# Tuning a nanobody against a DUF2969 domain-containing protein

A surface of intermingled positive and negative charges poses an awkward problem: a side chain that reaches for an opposite charge may land beside a like one. The site on this target, a DUF2969 domain-containing protein from Lactobacillaceae, was such a surface, with lysines and acids along its strands and hydrophobic residues mixed with more acids in a neighbouring loop.

Target sequence: MLKITYLDGGIEKTKEYKNGDQFVAIQQLEVPDFEDYVKIVRVTEDNQELSLKDSTMYGLYNYLINK

Starting nanobody: EVQLLESGGGEVQPGGSLRLSCAASGFSLSGYSMSWYRQAPGKQREWVSEIDRSGFIDYAESVKGRFTISRDNAKNTLYLQMSSLRAEDTAVYYCAKDDDGTTGGDLKHWGQGTLVTVKP

A model of the two together, with the target as the first chain:
């Protein structure tokens, strides 16, 4: 399970995905769930917190496609 | 025109339950991410729950296990079932429609809110 805590207009919100592959697939759609610049407060994959170089949705996307 | 009308707020004792409704008009709510937010007096507005356009549901940690978001597409209505209510749940509750297809954008439509008061 991928769990993302992110900022929407300065307000923390959470979105869960079945796994990283689901997130990647959705972000490849013509209308993805998130714009690239959306800031991430924290993200866990199977309850393990990920350490991102770039704490944005784009940074998470790149992390997942390169692992 | 897009309109959202919340109802079902009221006064309730701690541990009680309440169901909020958000009647939508001018669009089909099943095609959009729909959310509940709340704002207590003197505090910043906070996110409570969301059901996205694919039907997936997310909750703020403070309400997880106590609140349930749902929708009835035939009635074009969003619901928030609240149980195990606490004093800190006292707030004006708002439903919101994300106007674009992505989360994190600025454009939303808001209802006028319904007041929930949790008092002993």
């Amino acid at each position: 399970m991928l769990k993302i805590t992110y900022l929407d207009g300065g307000i923390e919100k959470t979105k869960e995905y079945k796994n990283g592959d689901q997130f990647v697939a959705i972000q490849q759609l013509e209308v993805p769930d998130f714009e690239d610049y959306v800031k991430i407060v924290r993200v866990t994959e199977d309850n393990q917190e990920l350490s991102l170089k770039d704490s944005t949705m784009y940074g998470l996307y790149n992390y997942l496609i390169n692992k | 025109e897009v309109q959202l009308l919340e109802s079902g707020g009221g006064e309730v004792q701690p541990g009680g339950s309440l169901r909020l409704s958000c009647a939508a008009s001018g669009f089909s709510l099943s095609g959009y991410s729909m959310s509940w937010y709340r704002q207590a007096p003197g505090k910043q507005r906070e996110w409570v729950s969301e059901i996205d356009r694919s039907g997936f549901i997310d909750y703020a940690e403070s309400v997880k296990g106590r609140f349930t978001i749902s929708r009835d597409n035939a009635k074009n209505t969003l619901y928030l079932q609240m149980s195990s209510l606490r004093a800190e749940d006292t707030a004006v509750y708002y439903c919101a429609k994300d106007d674009d297809g992505t989360t994190g954008g600025d454009l939303k439509h808001w209802g006028q809110g319904t007041l929930v008061t949790v008092k002993p």

All structures and binding effects described here were computed, and none was measured. Residues are numbered sequentially along each chain, without an antibody numbering scheme.

In the starting model, the binder's framework residues Tyr37 and Trp47 rested against the target strand bearing Ile11, Lys13 and Thr14. In CDR2, Glu50 paired with target Lys13, while Asp52 and Asp58 paired with target Lys15. In CDR3, Thr103 made a backbone hydrogen bond with target Asp33, and Lys108 formed a salt bridge with target Asp8. Each step mutated the incumbent, the best design so far, and was judged against it.

## Step 1: F56Y/G104A

F56Y/G104A was predicted to weaken binding greatly. Phe56 in CDR2 had only grazed target Gln22, and Gly104 in CDR3 had brushed target Asp8 and Val38. The variant could not be placed reliably, a result those faint contacts did not explain. The starting design remained the incumbent.

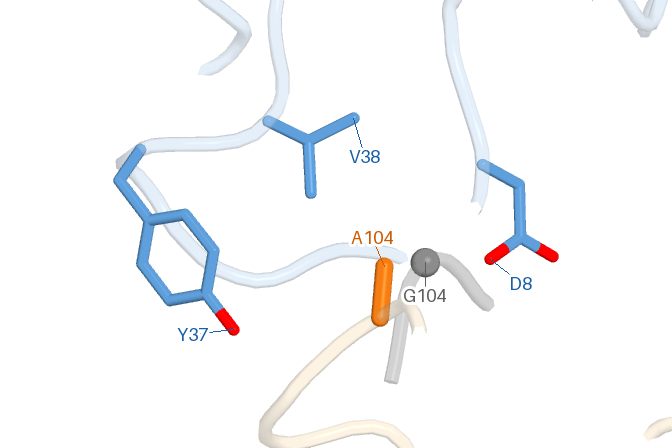
G104A near target Asp8, Tyr37 and Val38, with the old residue in gray, the new one in orange and target residues in blue. The close-ups each come from a single predicted structure, whose polar contacts are dashed; the text counts only contacts that most of the models share.

## Step 2: D98E/T102V

With D98E/T102V, predicted binding was improved, and both CDR3 mutations were carried forward. Asp98 had sat near the like charge of target Asp8. Glu98 still did, but also formed a salt bridge with target Lys13, plausibly because its extra methylene gave it reach. Thr102 had skimmed the target's loop, and Val102 only grazed Glu35 there. The new bridge offered a likely explanation, although neither mutation was tested alone.

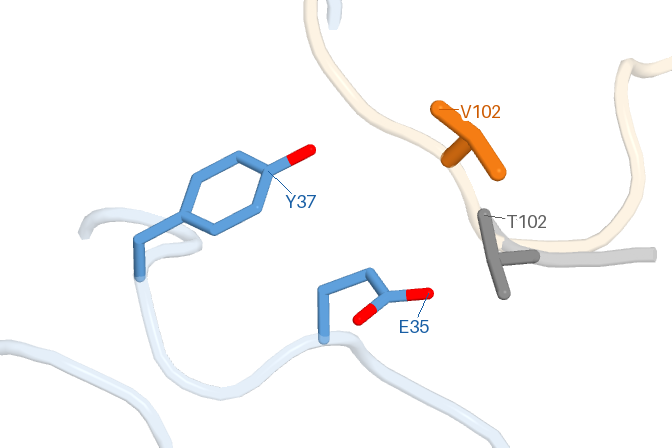
T102V beside target Glu35 and Tyr37, with the old binder laid onto the new pose.

## Step 3: D58E/K108H

The modelled interface deteriorated sharply with D58E/K108H, and the incumbent stood. Asp58 had lain against target Thr14 and Lys15, paired with that lysine and hydrogen-bonded to the backbone of target Glu16. Lys108 had paired with target Asp8. No dependable pose emerged, but a longer acid may have misfit the strand, and histidine, usually neutral, is a poor substitute in a salt bridge.

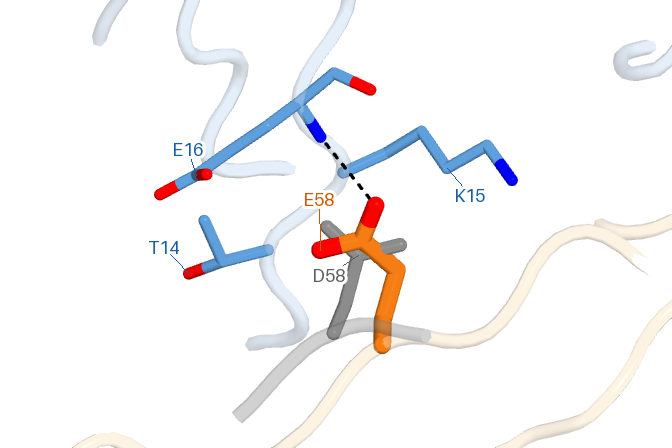
D58E with target Thr14, Lys15 and Glu16.

## Step 4: G101D/K108R

G101D/K108R was predicted to be harmful and was dropped. In CDR3, Gly101 had lightly touched target Asp33, whereas Asp101 found no lasting partner. Arg108 exchanged the lysine's salt bridge with target Asp8 for a hydrogen bond to that residue's backbone, while staying near the positive target Lys13. Either the lost pairing or an added acid near an acidic loop could have been responsible.

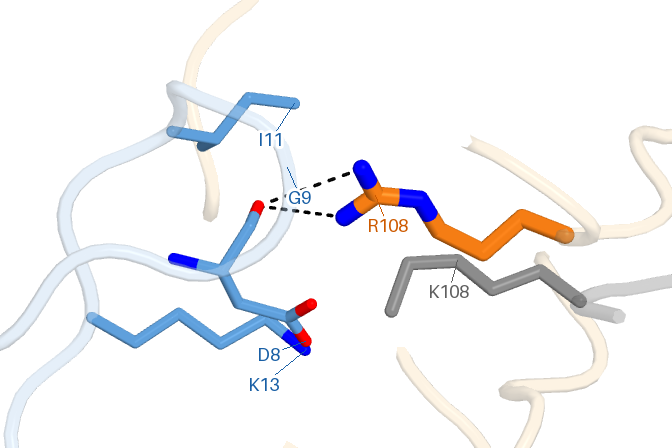
K108R among target Asp8, Gly9, Ile11 and Lys13.

## Step 5: R53N/D58L

By the model, R53N/D58L was far less likely to bind, so it was discarded. Arg53 in CDR2 had made only glancing contact with target Val31 and Pro32. The variant's placement was uncertain, but leucine's hydrocarbon side chain could not have reproduced the polar interactions of Asp58 with the target strand, making it the more obvious suspect.

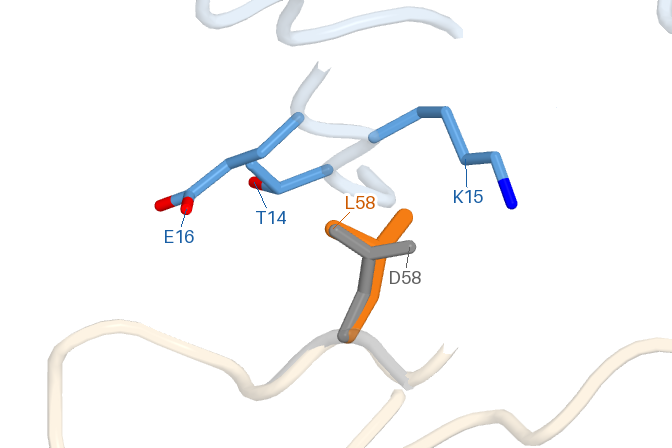
D58L near target Thr14, Lys15 and Glu16, with the variant overlaid on the earlier pose.

## Step 6: S35Y/E50V

Predicted binding was greatly reduced by S35Y/E50V, and neither mutation was kept. Both positions faced target Lys13, which Ser35 in CDR1 had brushed and Glu50 had held in a salt bridge. The model found no convincing arrangement. Valine removed the charge, and a bulky tyrosine may also have crowded the lysine.

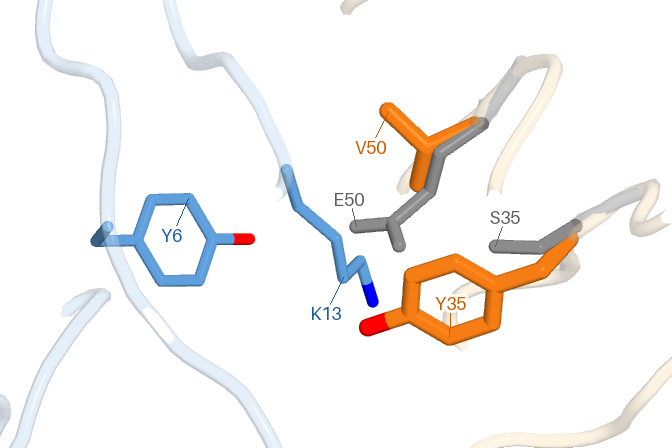
S35Y and E50V near target Tyr6 and Lys13, with the variant overlaid on the earlier pose.

## Step 7: S33N/D58N

S33N/D58N was predicted to strengthen binding and became the incumbent. Binder position 33, in CDR1, had no persistent contact before or after. Asn58 kept the packing against target Thr14 and Lys15 and the hydrogen bond to the Glu16 backbone. It gave up the salt bridge to Lys15 but also shed the like-charge encounter with Glu16. Asparagine has nearly the shape of aspartate without the charge, so relief of repulsion may have outweighed the lost bridge, though S33N could have contributed indirectly.

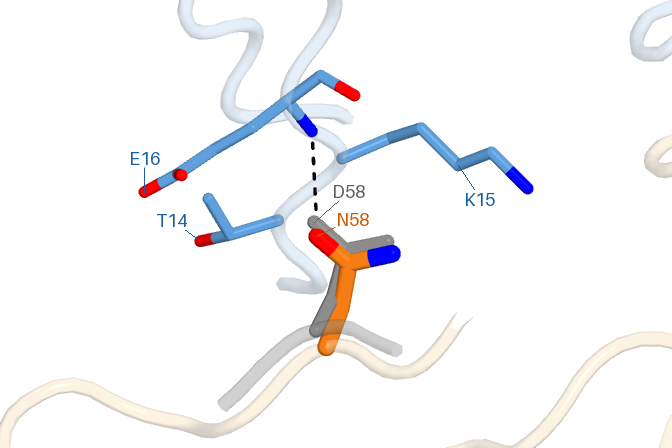
D58N alongside target Thr14, Lys15 and Glu16.

## Step 8: D52E/G104R

D52E/G104R was predicted to be very harmful and was set aside. Asp52 had paired with target Lys15 while lying near target Asp33, and the Gly104 backbone by now hydrogen-bonded to target Tyr37. With no trustworthy pose, the cause stayed open: the longer acid might have upset the charge pairing, or arginine might have been too large for its place in CDR3.

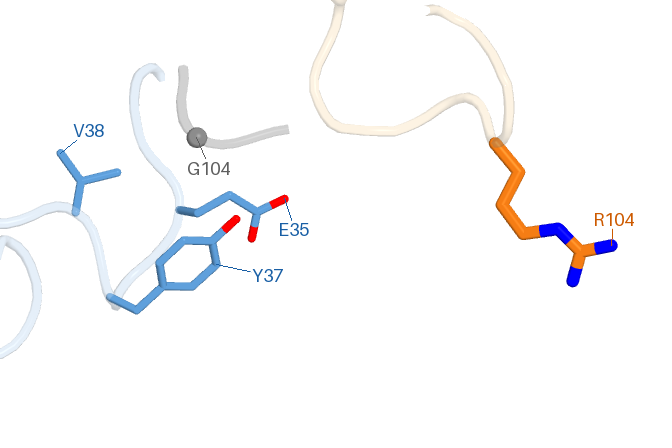
G104R near target Glu35, Tyr37 and Val38, with the variant superimposed on the earlier pose.

## Step 9: D52Y/Y59L

After D52Y/Y59L, predicted binding was much reduced, leaving the incumbent in place. Tyrosine at binder position 52 removed the acid that had paired with target Lys15, while Tyr59, also in CDR2, had only skimmed target Thr14. The complex could not be modelled with confidence. The lost charge was a plausible cause, though leucine could also have disturbed the nanobody's own packing.

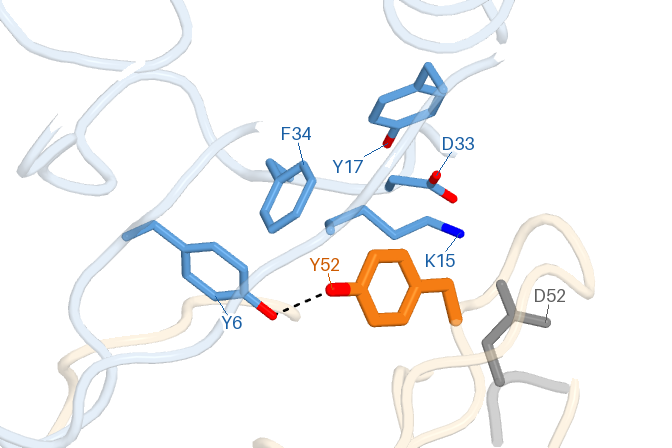
D52Y among target Tyr6, Lys15, Tyr17, Asp33 and Phe34.

## Step 10: N58M/G105W

N58M/G105W made the modelled interface deteriorate severely and was rejected. Met58 lay against target Thr14, Lys15 and Glu16 but lacked asparagine's hydrogen bond to the Glu16 backbone. In CDR3, Gly105 had brushed target Glu35 and Tyr37, and Trp105 merely grazed the latter. Packing may have been a poor replacement for the hydrogen bond, or the loop may have needed glycine's flexibility.

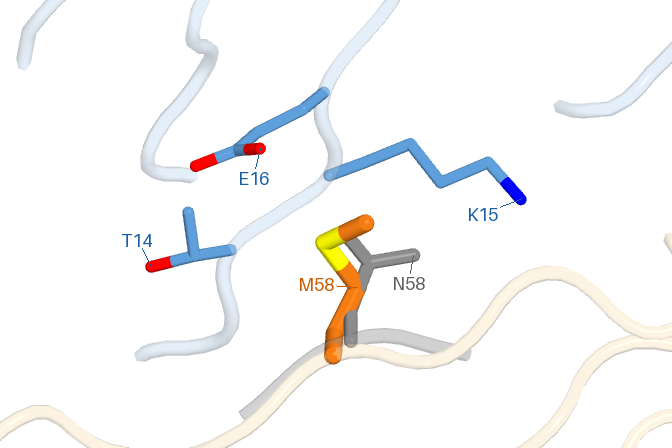
N58M beside target Thr14, Lys15 and Glu16.

## Step 11: D52Q/G104M

The model rated D52Q/G104M far less likely to bind, and the incumbent stayed. No reliable pose was found. Neutral glutamine could not sustain the salt bridge from Asp52 to target Lys15, and methionine may have shifted the backbone through which Gly104 had bonded to target Tyr37. As in step 8, the two effects could not be separated.

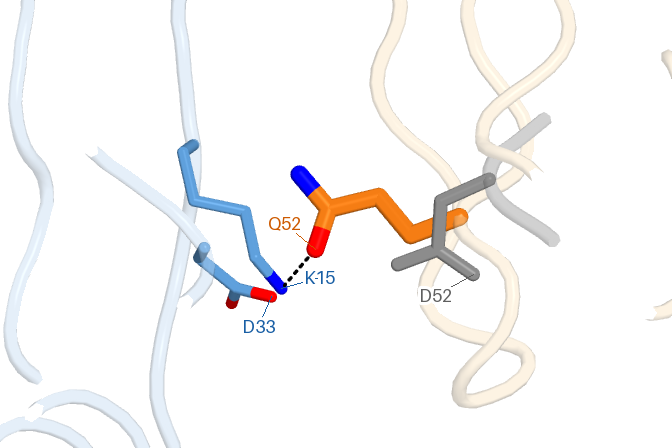
D52Q with target Lys15 and Asp33.

## Step 12: G101R/K108N

G101R/K108N was predicted to weaken binding and was not retained. Where Gly101 had hardly met the target, Arg101 packed against Pro32, Phe34 and Glu35 and formed a salt bridge with Glu35. Binder Val102 left target Glu35 for Tyr6 and Asp8, gaining a backbone hydrogen bond with Asp33. Asn108, however, lost the lysine's bridge to target Asp8 and found nothing in its place. That loss, or the rearrangement of CDR3, apparently cost more than the new contacts repaid.

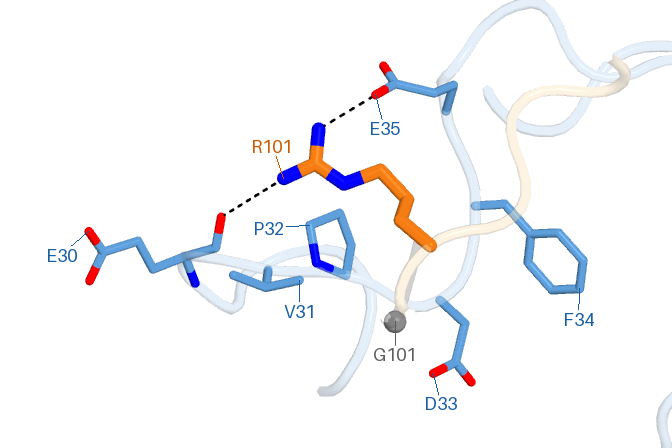
G101R beside the target stretch from Glu30 to Glu35.

## Step 13: E50M/G105M

Predicted binding was sharply reduced with E50M/G105M, which was discarded. The variant had no well-defined placement. As in step 6, a hydrophobic residue replaced the acid paired with target Lys13, and as in step 10, a large residue replaced Gly105 near target Glu35 and Tyr37. Either change could have accounted for the result.

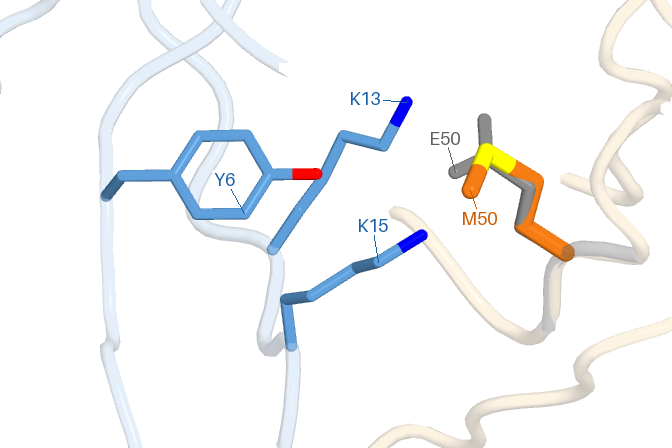
E50M near target Tyr6, Lys13 and Lys15, with the variant laid onto the earlier pose.

## Step 14: F56N/G104S

The modelled interface improved with F56N/G104S, which became the incumbent. Neither Phe56 nor Asn56 held a steady target contact, and Ser104 preserved the backbone hydrogen bond to target Tyr37. Nearby, binder Val102 gained packing against target Val31. A subtle settling of CDR3 was one possible reason, but the mutated residues' own contacts did not explain the gain.

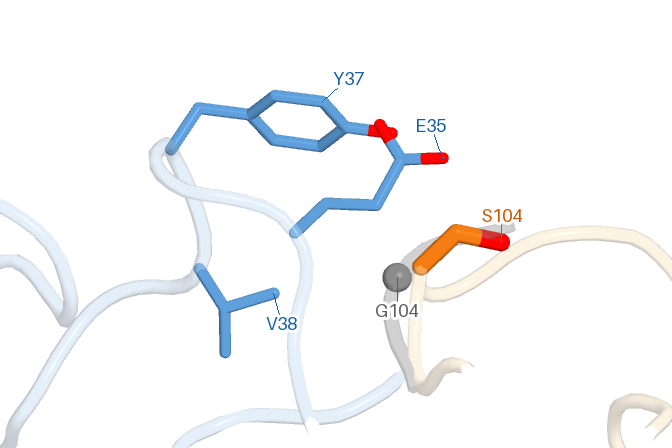
G104S with target Glu35, Tyr37 and Val38.

## Step 15: S35D/K108R

S35D/K108R was less likely to bind, by the model, and was dropped. Asp35 turned a faint contact with target Lys13 into a salt bridge, Arg108 kept the bridge to target Asp8 while avoiding Lys13, and binder Glu50 gained a bridge to target Lys15. The visible loss was the packing of Val102 against target Val31. These mostly attractive changes explained the result poorly, although stripping water from another acid may have carried a cost.

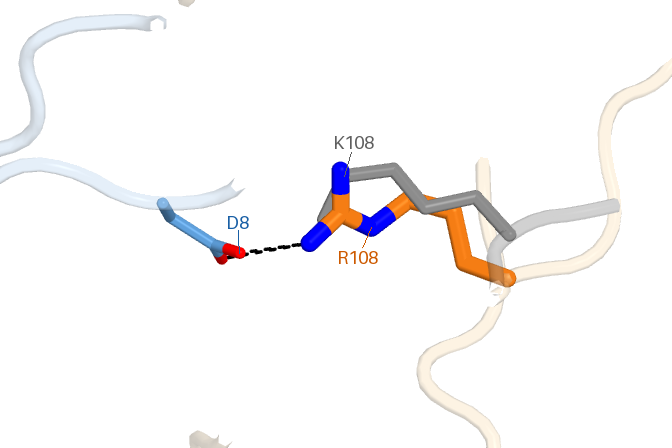
K108R beside target Asp8.

## Step 16: N58T/V102M

N58T/V102M was predicted to weaken binding severely, so the incumbent was kept. Asn58 had bonded to the target's Glu16 backbone, and Val102 had nestled against target Val31, Pro32, Phe34 and Glu35. The model could not settle on a pose. Threonine may have lacked the reach for that bond, and methionine may have fitted the loop less well than compact valine.

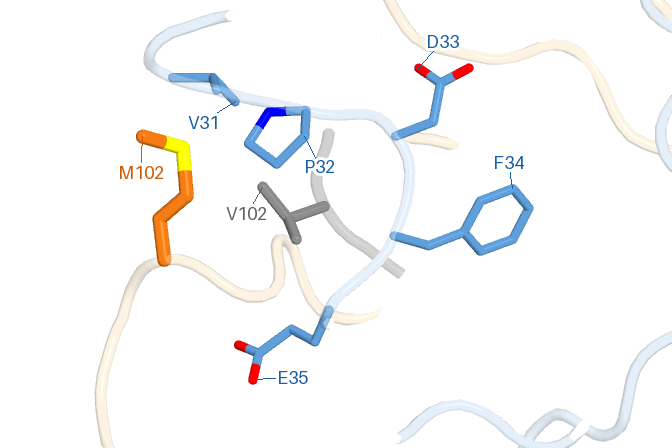
V102M near target Val31 through Glu35, with the variant overlaid on the earlier pose.

## Step 17: V102I/T103K

With V102I/T103K, predicted binding was reduced, and the pair was rejected. Of valine's packing partners, Ile102 retained only target Glu35. Thr103 had rested on target Phe34 and made backbone hydrogen bonds with Asp33 and Glu35, whereas Lys103 held no stable contact. Ser104 also lost its bond to target Tyr37. The binder's own Tyr37 gained a hydrogen bond to target Lys13, and Asp52 no longer lay near target Asp33, but these changes seemingly could not offset the loosening of CDR3.

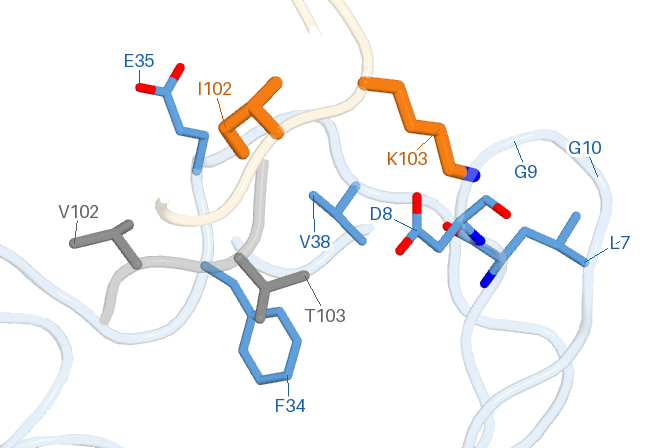
V102I and T103K near target Asp8, Phe34, Glu35 and Val38, with the old binder laid onto the new pose.

## Step 18: N58W/G101R

N58W/G101R was predicted to be highly harmful and was not adopted. Asn58 had fitted against target Thr14 and Lys15, while Gly101 had only brushed target Pro32 and Asp33. The variant lacked a credible pose. Since Arg101 had been accommodated in step 12, suspicion fell more on tryptophan, a bulky ring replacing a small hydrogen-bonding amide.

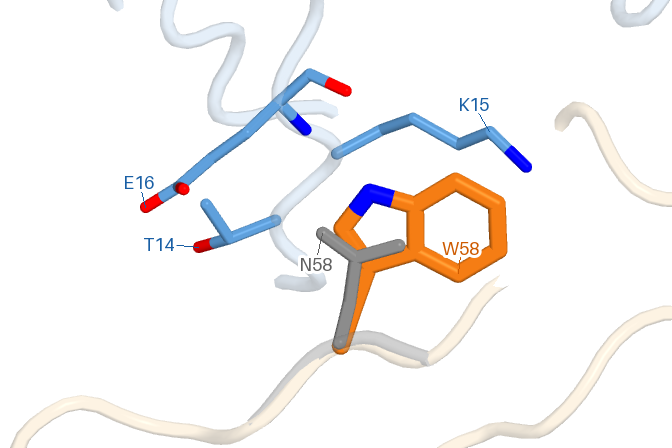
N58W near target Thr14, Lys15 and Glu16, with the variant superimposed on the earlier pose.

## The resulting design: S33N/F56N/D58N/D98E/T102V/G104S

The best design was the incumbent from step 14, which also carried the mutations of steps 2 and 7. Its predicted binding was greatly improved over the start, and its interface was modelled with moderate confidence.

Final nanobody: EVQLLESGGGEVQPGGSLRLSCAASGFSLSGYNMSWYRQAPGKQREWVSEIDRSGNINYAESVKGRFTISRDNAKNTLYLQMSSLRAEDTAVYYCAKEDDGVTSGDLKHWGQGTLVTVKP

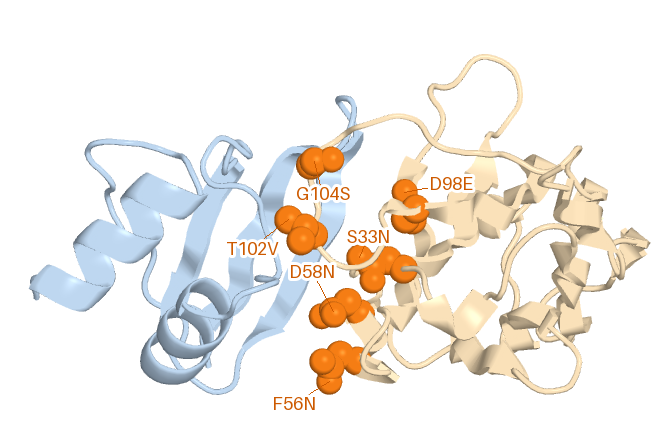
The whole final complex, with the target in pale blue, the binder in pale orange and side chains that differ from the start as orange spheres.

## What this target wants from a binder

The predictions favored acids facing the target's lysines: binder Glu50 and Glu98 for Lys13, and Asp52 for Lys15. Binder Lys108 paired with target Asp8, and every variant replacing it fared worse, even with arginine. In the framework, which was never mutated, Tyr37 and Trp47 supplied packing, while Glu61 and Lys64 paired with target Lys3 and Glu16, respectively.

At binder position 58, the predictions favored asparagine, small, neutral and able to bond to the target's Glu16 backbone. In CDR3 they favored compact Val102 against the target loop, Thr103 pairing backbone to backbone with it, and Ser104 keeping a backbone bond to target Tyr37.

The changes to avoid, by the model, were neutralizing binder positions 50 or 52, putting longer, hydrophobic or beta-branched residues at 58, and placing large side chains at 102 through 105. Extra salt bridges alone did not guarantee a predicted gain. Because mutations always came in pairs, each preference for a single position remained an inference.